Side chains at the interface of a minibinder and a HEPN domain protein

The target is an archaeal HEPN domain-containing protein: MVRSYIKIYGPPILEAIKALEAVAVDMSKAISLKFSHKCLPYPSQSNTRDWNAYLKNMERTYVDCYEPVRLISKAHQQLGEYDFFYEWDKEPNMEQVENLLGKIDEALDGLGCYYTINTK

The starting minibinder is: GLDVTYESARPSPAKIEKKRRRMDELKAKAAALRAAGRDDPESLAFYRYVAIENYYFNELVAAGDGEKRLRVN

Predicted structure:
């Protein structure tokens, strides 16, 4: 599975992560792309309240975001030291990689973040 | 397999200084709340937020200079 891993040097961090999430939701309308990040409240065996609230907030925040759970990667453990990753359904070509990079640059430009993206 | 690295342009020193001033404001607010003995859930969440944001600010200051760069490995 190919992923685009992002390390963000902020502040702001929460705003950057939300901006990257918005990119994933937008791109998912055209391609199969999932995401994960360090702020996702993945459910535990004893608590699903925060998870359900997060998903409901996504439905309210993003236009035409149905079943947001389908956009969230099950491979959170692959995040490691990164802050965010996009997960590609199929290996992307360079045009697709450069398109995603452009969307990320646009989304983070106003925040003044320094960041790195590794696609592997 | 595929291996591509992208690095954004580092913020200018002026933008970093603006972020430092904002971090100083947040830390001062957290310190005032702590001095007032505030331990309610909202205050505790704010302390955690400030700590997280300060950690990432310190990583930004420690990062080297960089120009926008795309590398295929």
């Amino acid at each position: 599975m190919v992923r685009s891993y992002i390390k963000i040097y902020g502040p702001p961090i929460l705003e950057a992560i939300k901006a990257l999430e918005a990119v994933a939701v937008d791109m998912s309308k055209a391609i199969s792309l999932k995401f994960s990040h360090k702020c996702l409240p993945y459910p535990s065996q004893s608590n699903t309240r925060d998870w359900n609230a997060y998903l409901k907030n996504m439905e309210r925040t993003y236009v035409d975001c149905y079943e947001p759970v389908r956009l969230i990667s099950k491979a959170h453990q692959q995040l490691g030291e990164y802050d965010f990753f996009y997960e590609w359904d199929k290996e992307p070509n360079m045009e697709q990689v450069e398109n995603l990079l452009g969307k990320i640059d646009e989304a983070l430009d106003g925040l003044g973040c320094y960041y790195t993206i590794n696609t592997k | 397999g595929l291996d591509v690295t992208y690095e954004s342009a580092r913020p200018s020193p002026a933008k970093i200084e603006k972020k430092r001033r904002r971090m100083d404001e947040l830390k001062a607010k957290a310190a005032a709340l702590r001095a007032a003995g505030r331990d309610d859930p909202e205050s505790l969440a704010f302390y955690r937020y400030v700590a997280i944001e300060n950690y990432y600010f310190n990583e930004l200051v420690a990062a080297g200079d960089g120009e926008k760069r795309l590398r295929v490995n």

Every structure and outcome here reflects how a prediction model sees the interface, and none is a laboratory measurement.

What happens when S8V puts valine in the loop after the binder's first strand? Predicted affinity is far lower than for the starting design, which serves as the parent sequence until a variant improves on it. S8 lies against target Y115 and hydrogen-bonds to its backbone through both main chain and side chain. With valine the binder cannot be placed reliably, perhaps because the hydroxyl is gone and a branched group crowds the site.

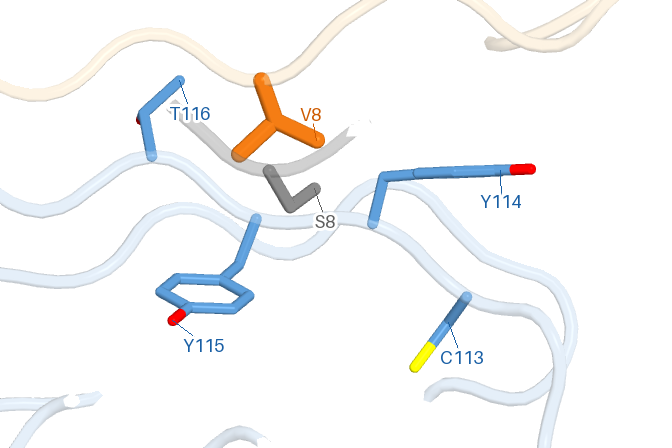
S8V beside target Y114, Y115 and T116, with the old side chain in gray, the new one in orange and target residues in blue. Here and below, any dashes link polar atoms that lie close in one sampled model; only those that persist from model to model count as bonds in the text.

Does L2F, near the binder's N terminus, make a difference? Predicted binding is about the same, so the mutation is not kept. Leucine rests against target E91 and P92, and phenylalanine also reaches V97 and T119, but the wider contact brings no clear benefit.

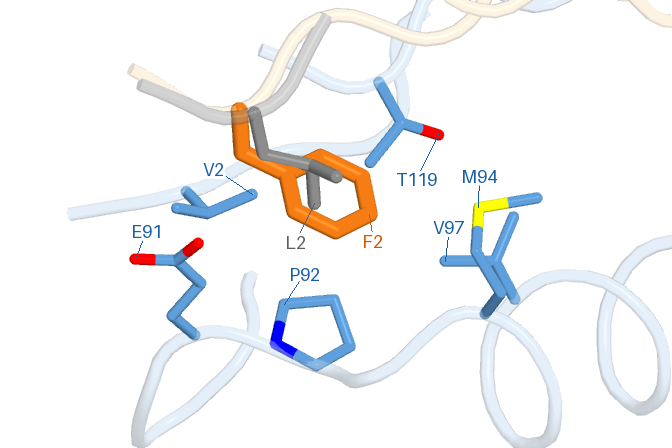
L2F with target E91, P92, V97 and T119.

How does the binder fare with Y6M/Y56E, which replaces tyrosines in its first strand and second helix? It is predicted to bind more weakly. Y6 lay against target L101, D105, Y115 and I117, while Y56 covered target G10 and I13 and hydrogen-bonded to K38 and D83. The variant has no dependable binding mode, and either lost ring could be responsible.

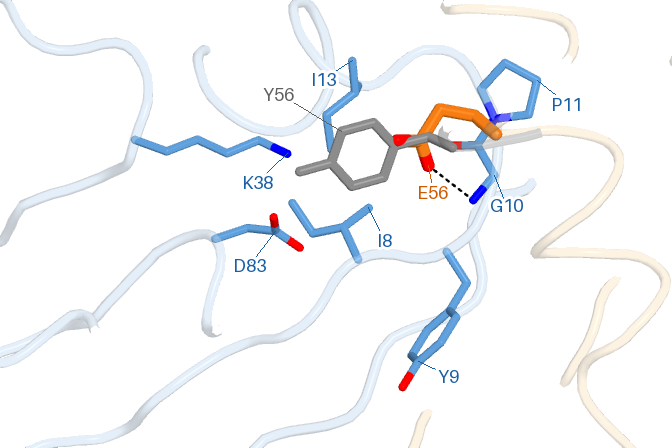
Y56E among target G10, I13, K38 and D83.

What if V4Y/P11Y adds tyrosines to the first strand and the following loop? This is a far poorer predicted binder. V4 contacted target M94 and paired its backbone with T119, and the binder's P11 leaned on target Y114. The new rings may be too large, but the modelled complex is uncertain and this step cannot separate their effects.

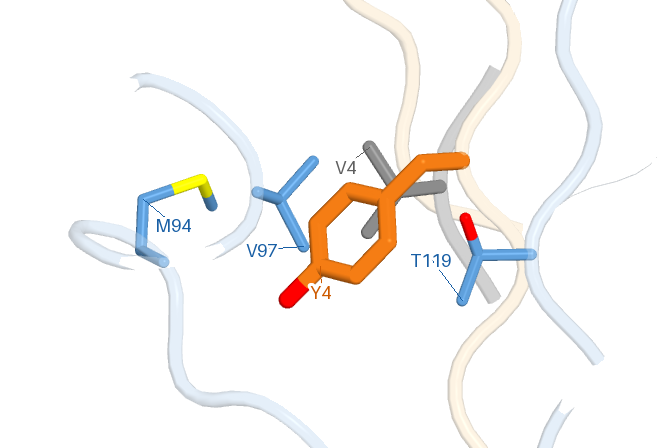
V4Y near target M94, V97 and T119.

What comes of F57H/A63I, in the second helix and the loop beyond it? Predicted affinity hardly moves, and the parent sequence stays. Histidine meets target P11 as phenylalanine did, and isoleucine takes over alanine's contacts with target Y9 and Y114. Both positions seem to allow some variety.

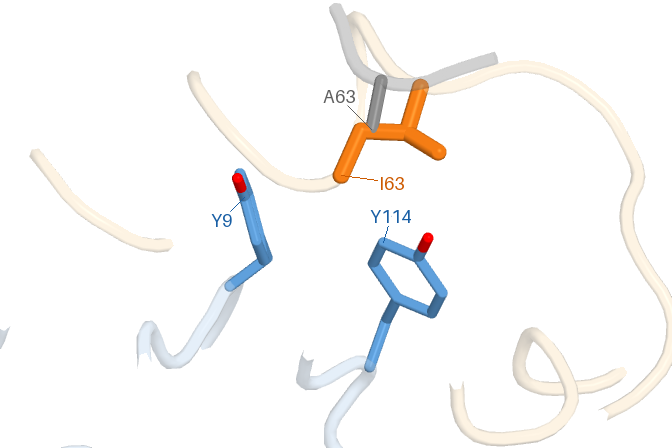
A63I with target Y9 and Y114.

What does the binder mutation P11Y do alone? It is expected to hurt. Proline sat against target Y114, and tyrosine leaves the binder without a trustworthy placement, possibly because proline's rigid ring helped shape the loop. The loss is smaller than with V4Y/P11Y, suggesting that V4Y added harm in that pair.

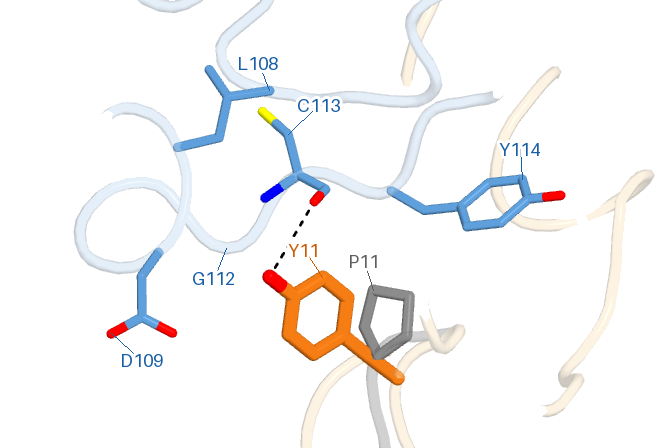
The binder's P11Y near target G112, C113 and Y114.

How does Y6E, an acid in the first strand, compare with the parent sequence? Its predicted affinity is lower. Tyrosine covered target L101, Y115 and I117 and hydrogen-bonded to D105. No reliable structure emerges for the variant, but glutamate would plausibly suit that largely nonpolar patch poorly and repel the aspartate.

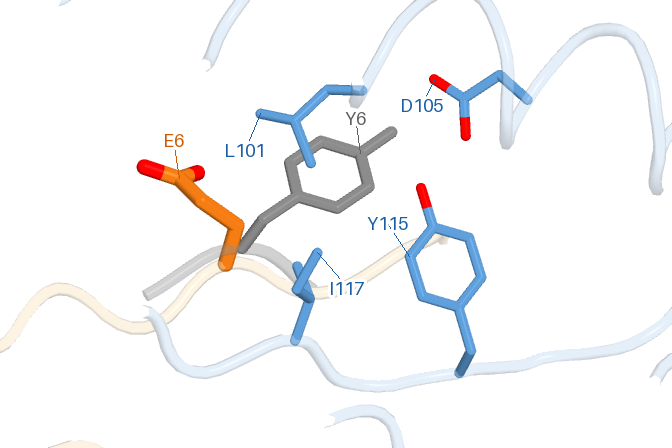
Y6E with target L101, D105, Y115 and I117.

And what of Y6F at the same position? Predicted binding is essentially unchanged, and tyrosine is retained. Phenylalanine loses the contact and hydrogen bond with target D105, but still meets L101, Y115 and I117 and keeps the backbone bond to I117. Set beside Y6E, this suggests that the ring matters more than its hydroxyl.

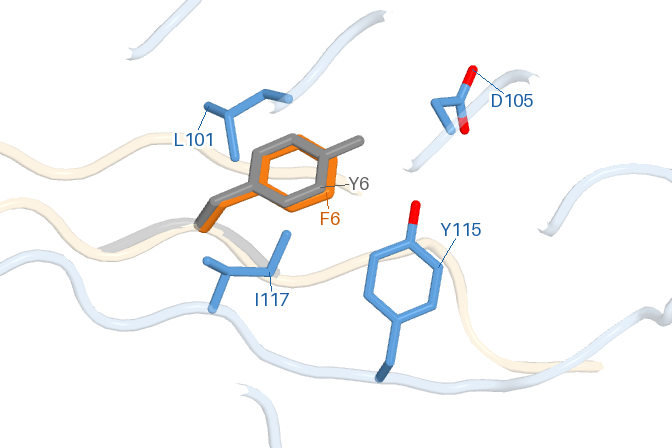
Y6F with target L101, D105, Y115 and I117.

Does F57I/K68Q, which removes a ring and a positive charge, shift the balance? The variant is predicted to bind about as well as the parent sequence and is not carried forward. Isoleucine still touches target P11, and glutamine replaces lysine's salt bridge to target D105 with a hydrogen bond. Binder E7 also lets go of target Y114, with no evident net cost.

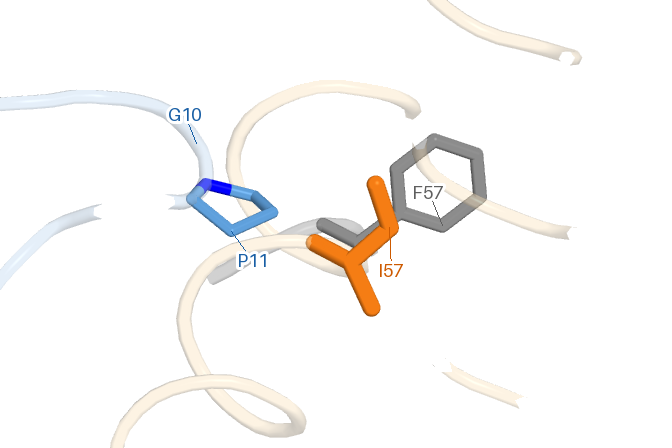
F57I beside target G10 and P11.

How does S8L behave, with a side chain that branches farther from the backbone than valine's? It is predicted to bind far more weakly. Serine's close fit against target Y115 gives way to an uncertain complex. Leucine is also bulky and lacks a hydroxyl, so the position of the branch is probably not the main issue.

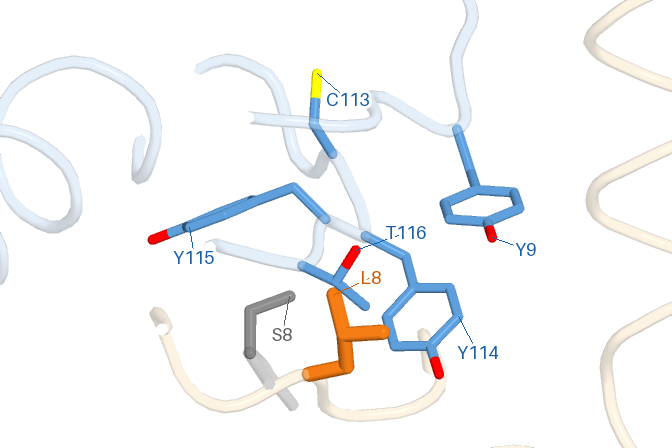
S8L laid onto the earlier design's pose, with target Y9, Y114, Y115 and T116.

What follows from S8I/F57L, which puts aliphatic side chains at both sites? Predicted affinity falls steeply. S8 bonded to target Y115 and F57 touched target P11, but their replacements cannot be located with confidence. The other mutations at these positions make S8I the likelier cause, though F57L is not tested alone.

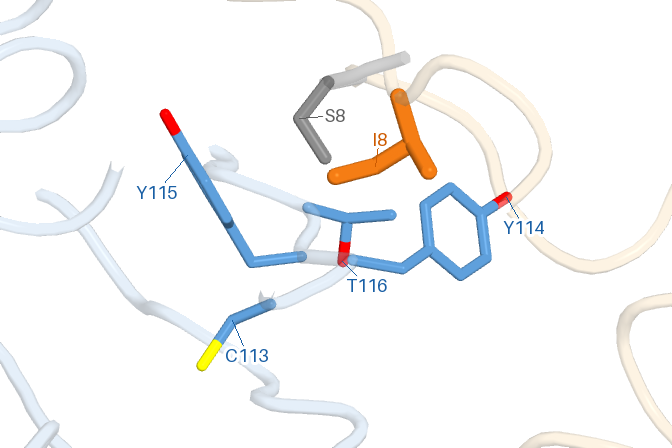
S8I overlaid on the earlier design's pose, near target C113, Y114, Y115 and T116.

What does K15I do in the binder's first helix? This variant is predicted to bind far more tightly and becomes the parent sequence. Lysine had no consistent contact with the target, and isoleucine only grazes target G112. Elsewhere, binder P11 gains contact with G112, binder L60 reaches target G10, and binder Y56 forms a backbone hydrogen bond with G10. Meanwhile, binder Y6 and E7 lose touch with target Y115 and Y114, respectively.

So light a direct contact does not explain so large a gain. Isoleucine may help settle the helix and neighboring loop against the target, but that is an inference.

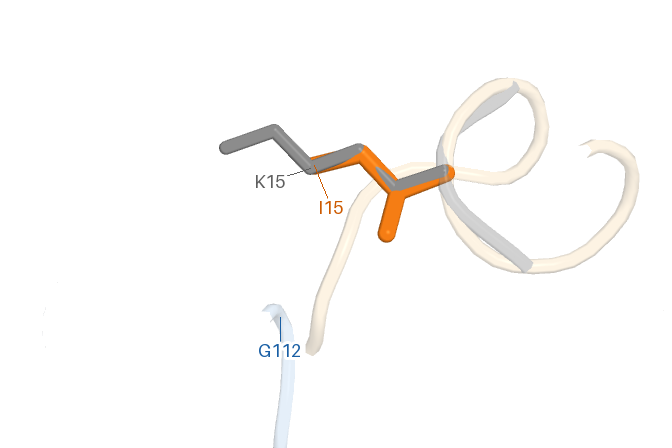
K15I with target G112.

With I15 in place, what is the effect of A63S? It makes a poorer predicted binder. Serine touches target Y9 and Y114 just as alanine did, and binder E7 even regains its hydrogen bond to Y114, so the contacts offer no clear reason. Since isoleucine was tolerated here alongside F57H, these aromatic rings may prefer a nonpolar neighbor.

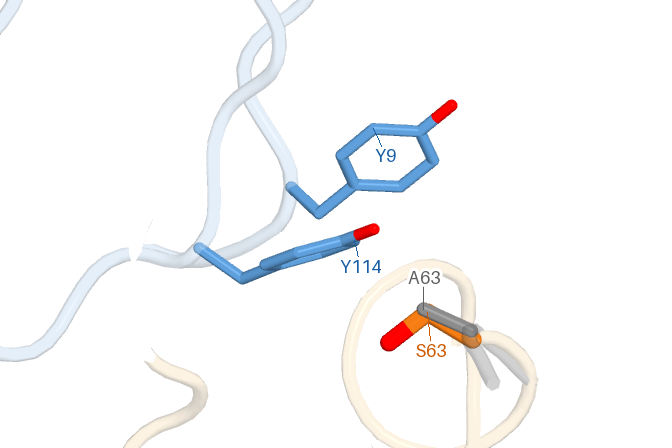
A63S with target Y9 and Y114.

How does S8V fare on the parent sequence that carries K15I? Predicted affinity is again far lower. Serine still made both kinds of hydrogen bond to target Y115, and valine again leaves the binding mode unresolved. The preference at this position appears to hold in both backgrounds.

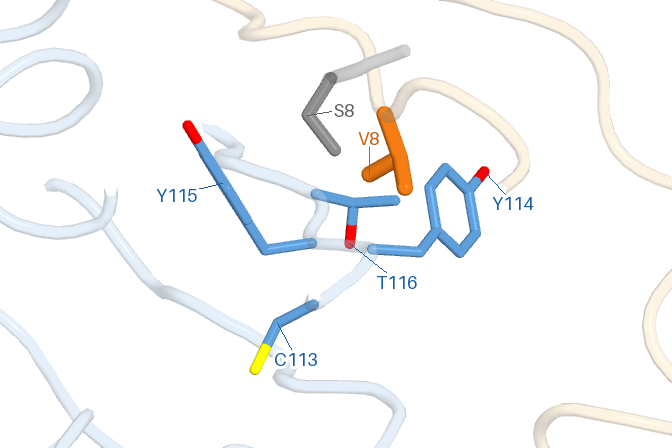
S8V superimposed on the earlier design's pose, beside target Y114, Y115 and T116.

What about Y49F/G64P, which removes a hydroxyl in the second helix and puts proline in the following loop? The pair is expected to help, and both mutations join the parent sequence. Y49 only brushed target L14, whereas phenylalanine settles against it, a natural match of nonpolar side chains. Neither glycine nor proline at position 64 makes a lasting target contact, although proline could stiffen the loop. This step does not show which mutation deserves the credit.

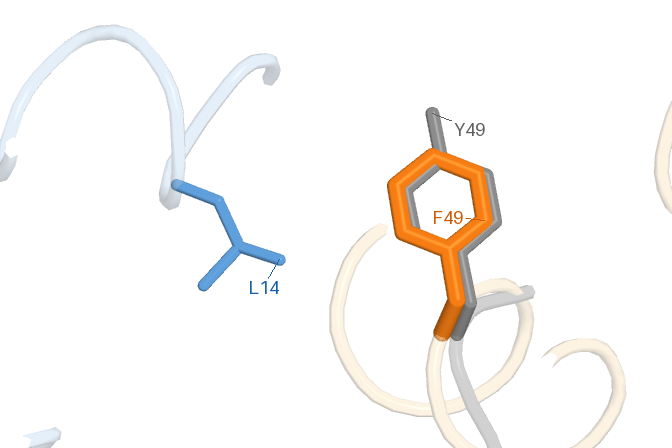
Y49F with target L14.

What happens when E53G removes a side chain from the second helix? The binder is predicted to bind more weakly, so glutamate stays. E53 lay along target P11 and P12 and hydrogen-bonded to the backbone of I13. Glycine scarcely reaches target P11, and binder F49 loses its contact with target L14. Those losses, perhaps with glycine's tendency to loosen helices, could account for the result.

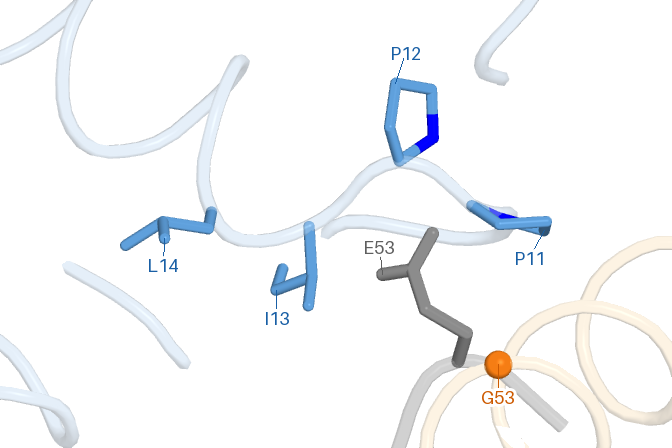
E53G with target P11, P12, I13 and L14.

And how does S8G, which makes that loop residue smaller, compare? Predicted affinity is lower, and the mutation is set aside. Glycine keeps the main-chain bond to target Y115 but gives up serine's side-chain bond and packing. Farther away, binder F49 and E53 lose contact with target L14 and P12, respectively. The penalty is milder than for valine or leucine, suggesting that small size preserves the binding mode while the hydroxyl adds to it.

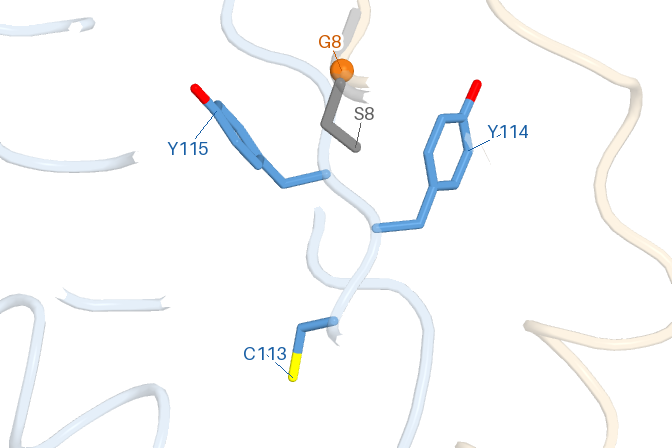
S8G beside target C113, Y114 and Y115.

The best design in the series carries K15I/Y49F/G64P, has a confidently modelled interface, and is predicted to bind far more tightly than the start. Its sequence is: GLDVTYESARPSPAIIEKKRRRMDELKAKAAALRAAGRDDPESLAFYRFVAIENYYFNELVAAPDGEKRLRVN

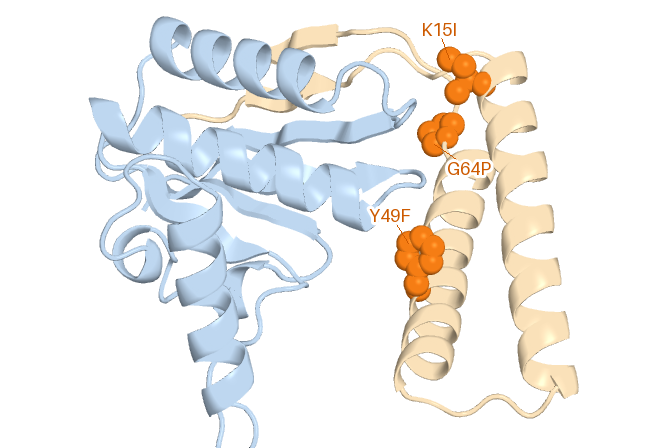
The whole final complex, with the target in pale blue, the binder in pale orange and the side chains that differ from the start as orange spheres.

The predictions favor a binder that engages two parts of this target. One is the target strand from Y115 to T119, which pairs with the backbone of binder V4, Y6 and S8. Position 8 does best with serine, which is small and can hydrogen-bond. Position 6 suits an aromatic ring, tyrosine or phenylalanine, against target L101 and I117. Nearby, proline is preferred to tyrosine at binder position 11, and isoleucine is strongly preferred to lysine at position 15, close to target G112.

The other is the target stretch from Y9 to L14, covered by the binder's second helix and the loop after it. Here the favored design has E53 bonding to the backbone of target I13, Y56 bonding to target G10, K38 and D83, and a nonpolar residue at position 63 against target Y9 and Y114. Binder F49 and P64 are supported only as a pair, and Y56 is never changed alone. Binder positions 2, 57 and 68 appear more forgiving.

Above all, the predictions argue against bulky nonpolar side chains at binder position 8. They also disfavor glycine at 8 or 53, glutamate at 6, serine at 63 and probably tyrosine at 4.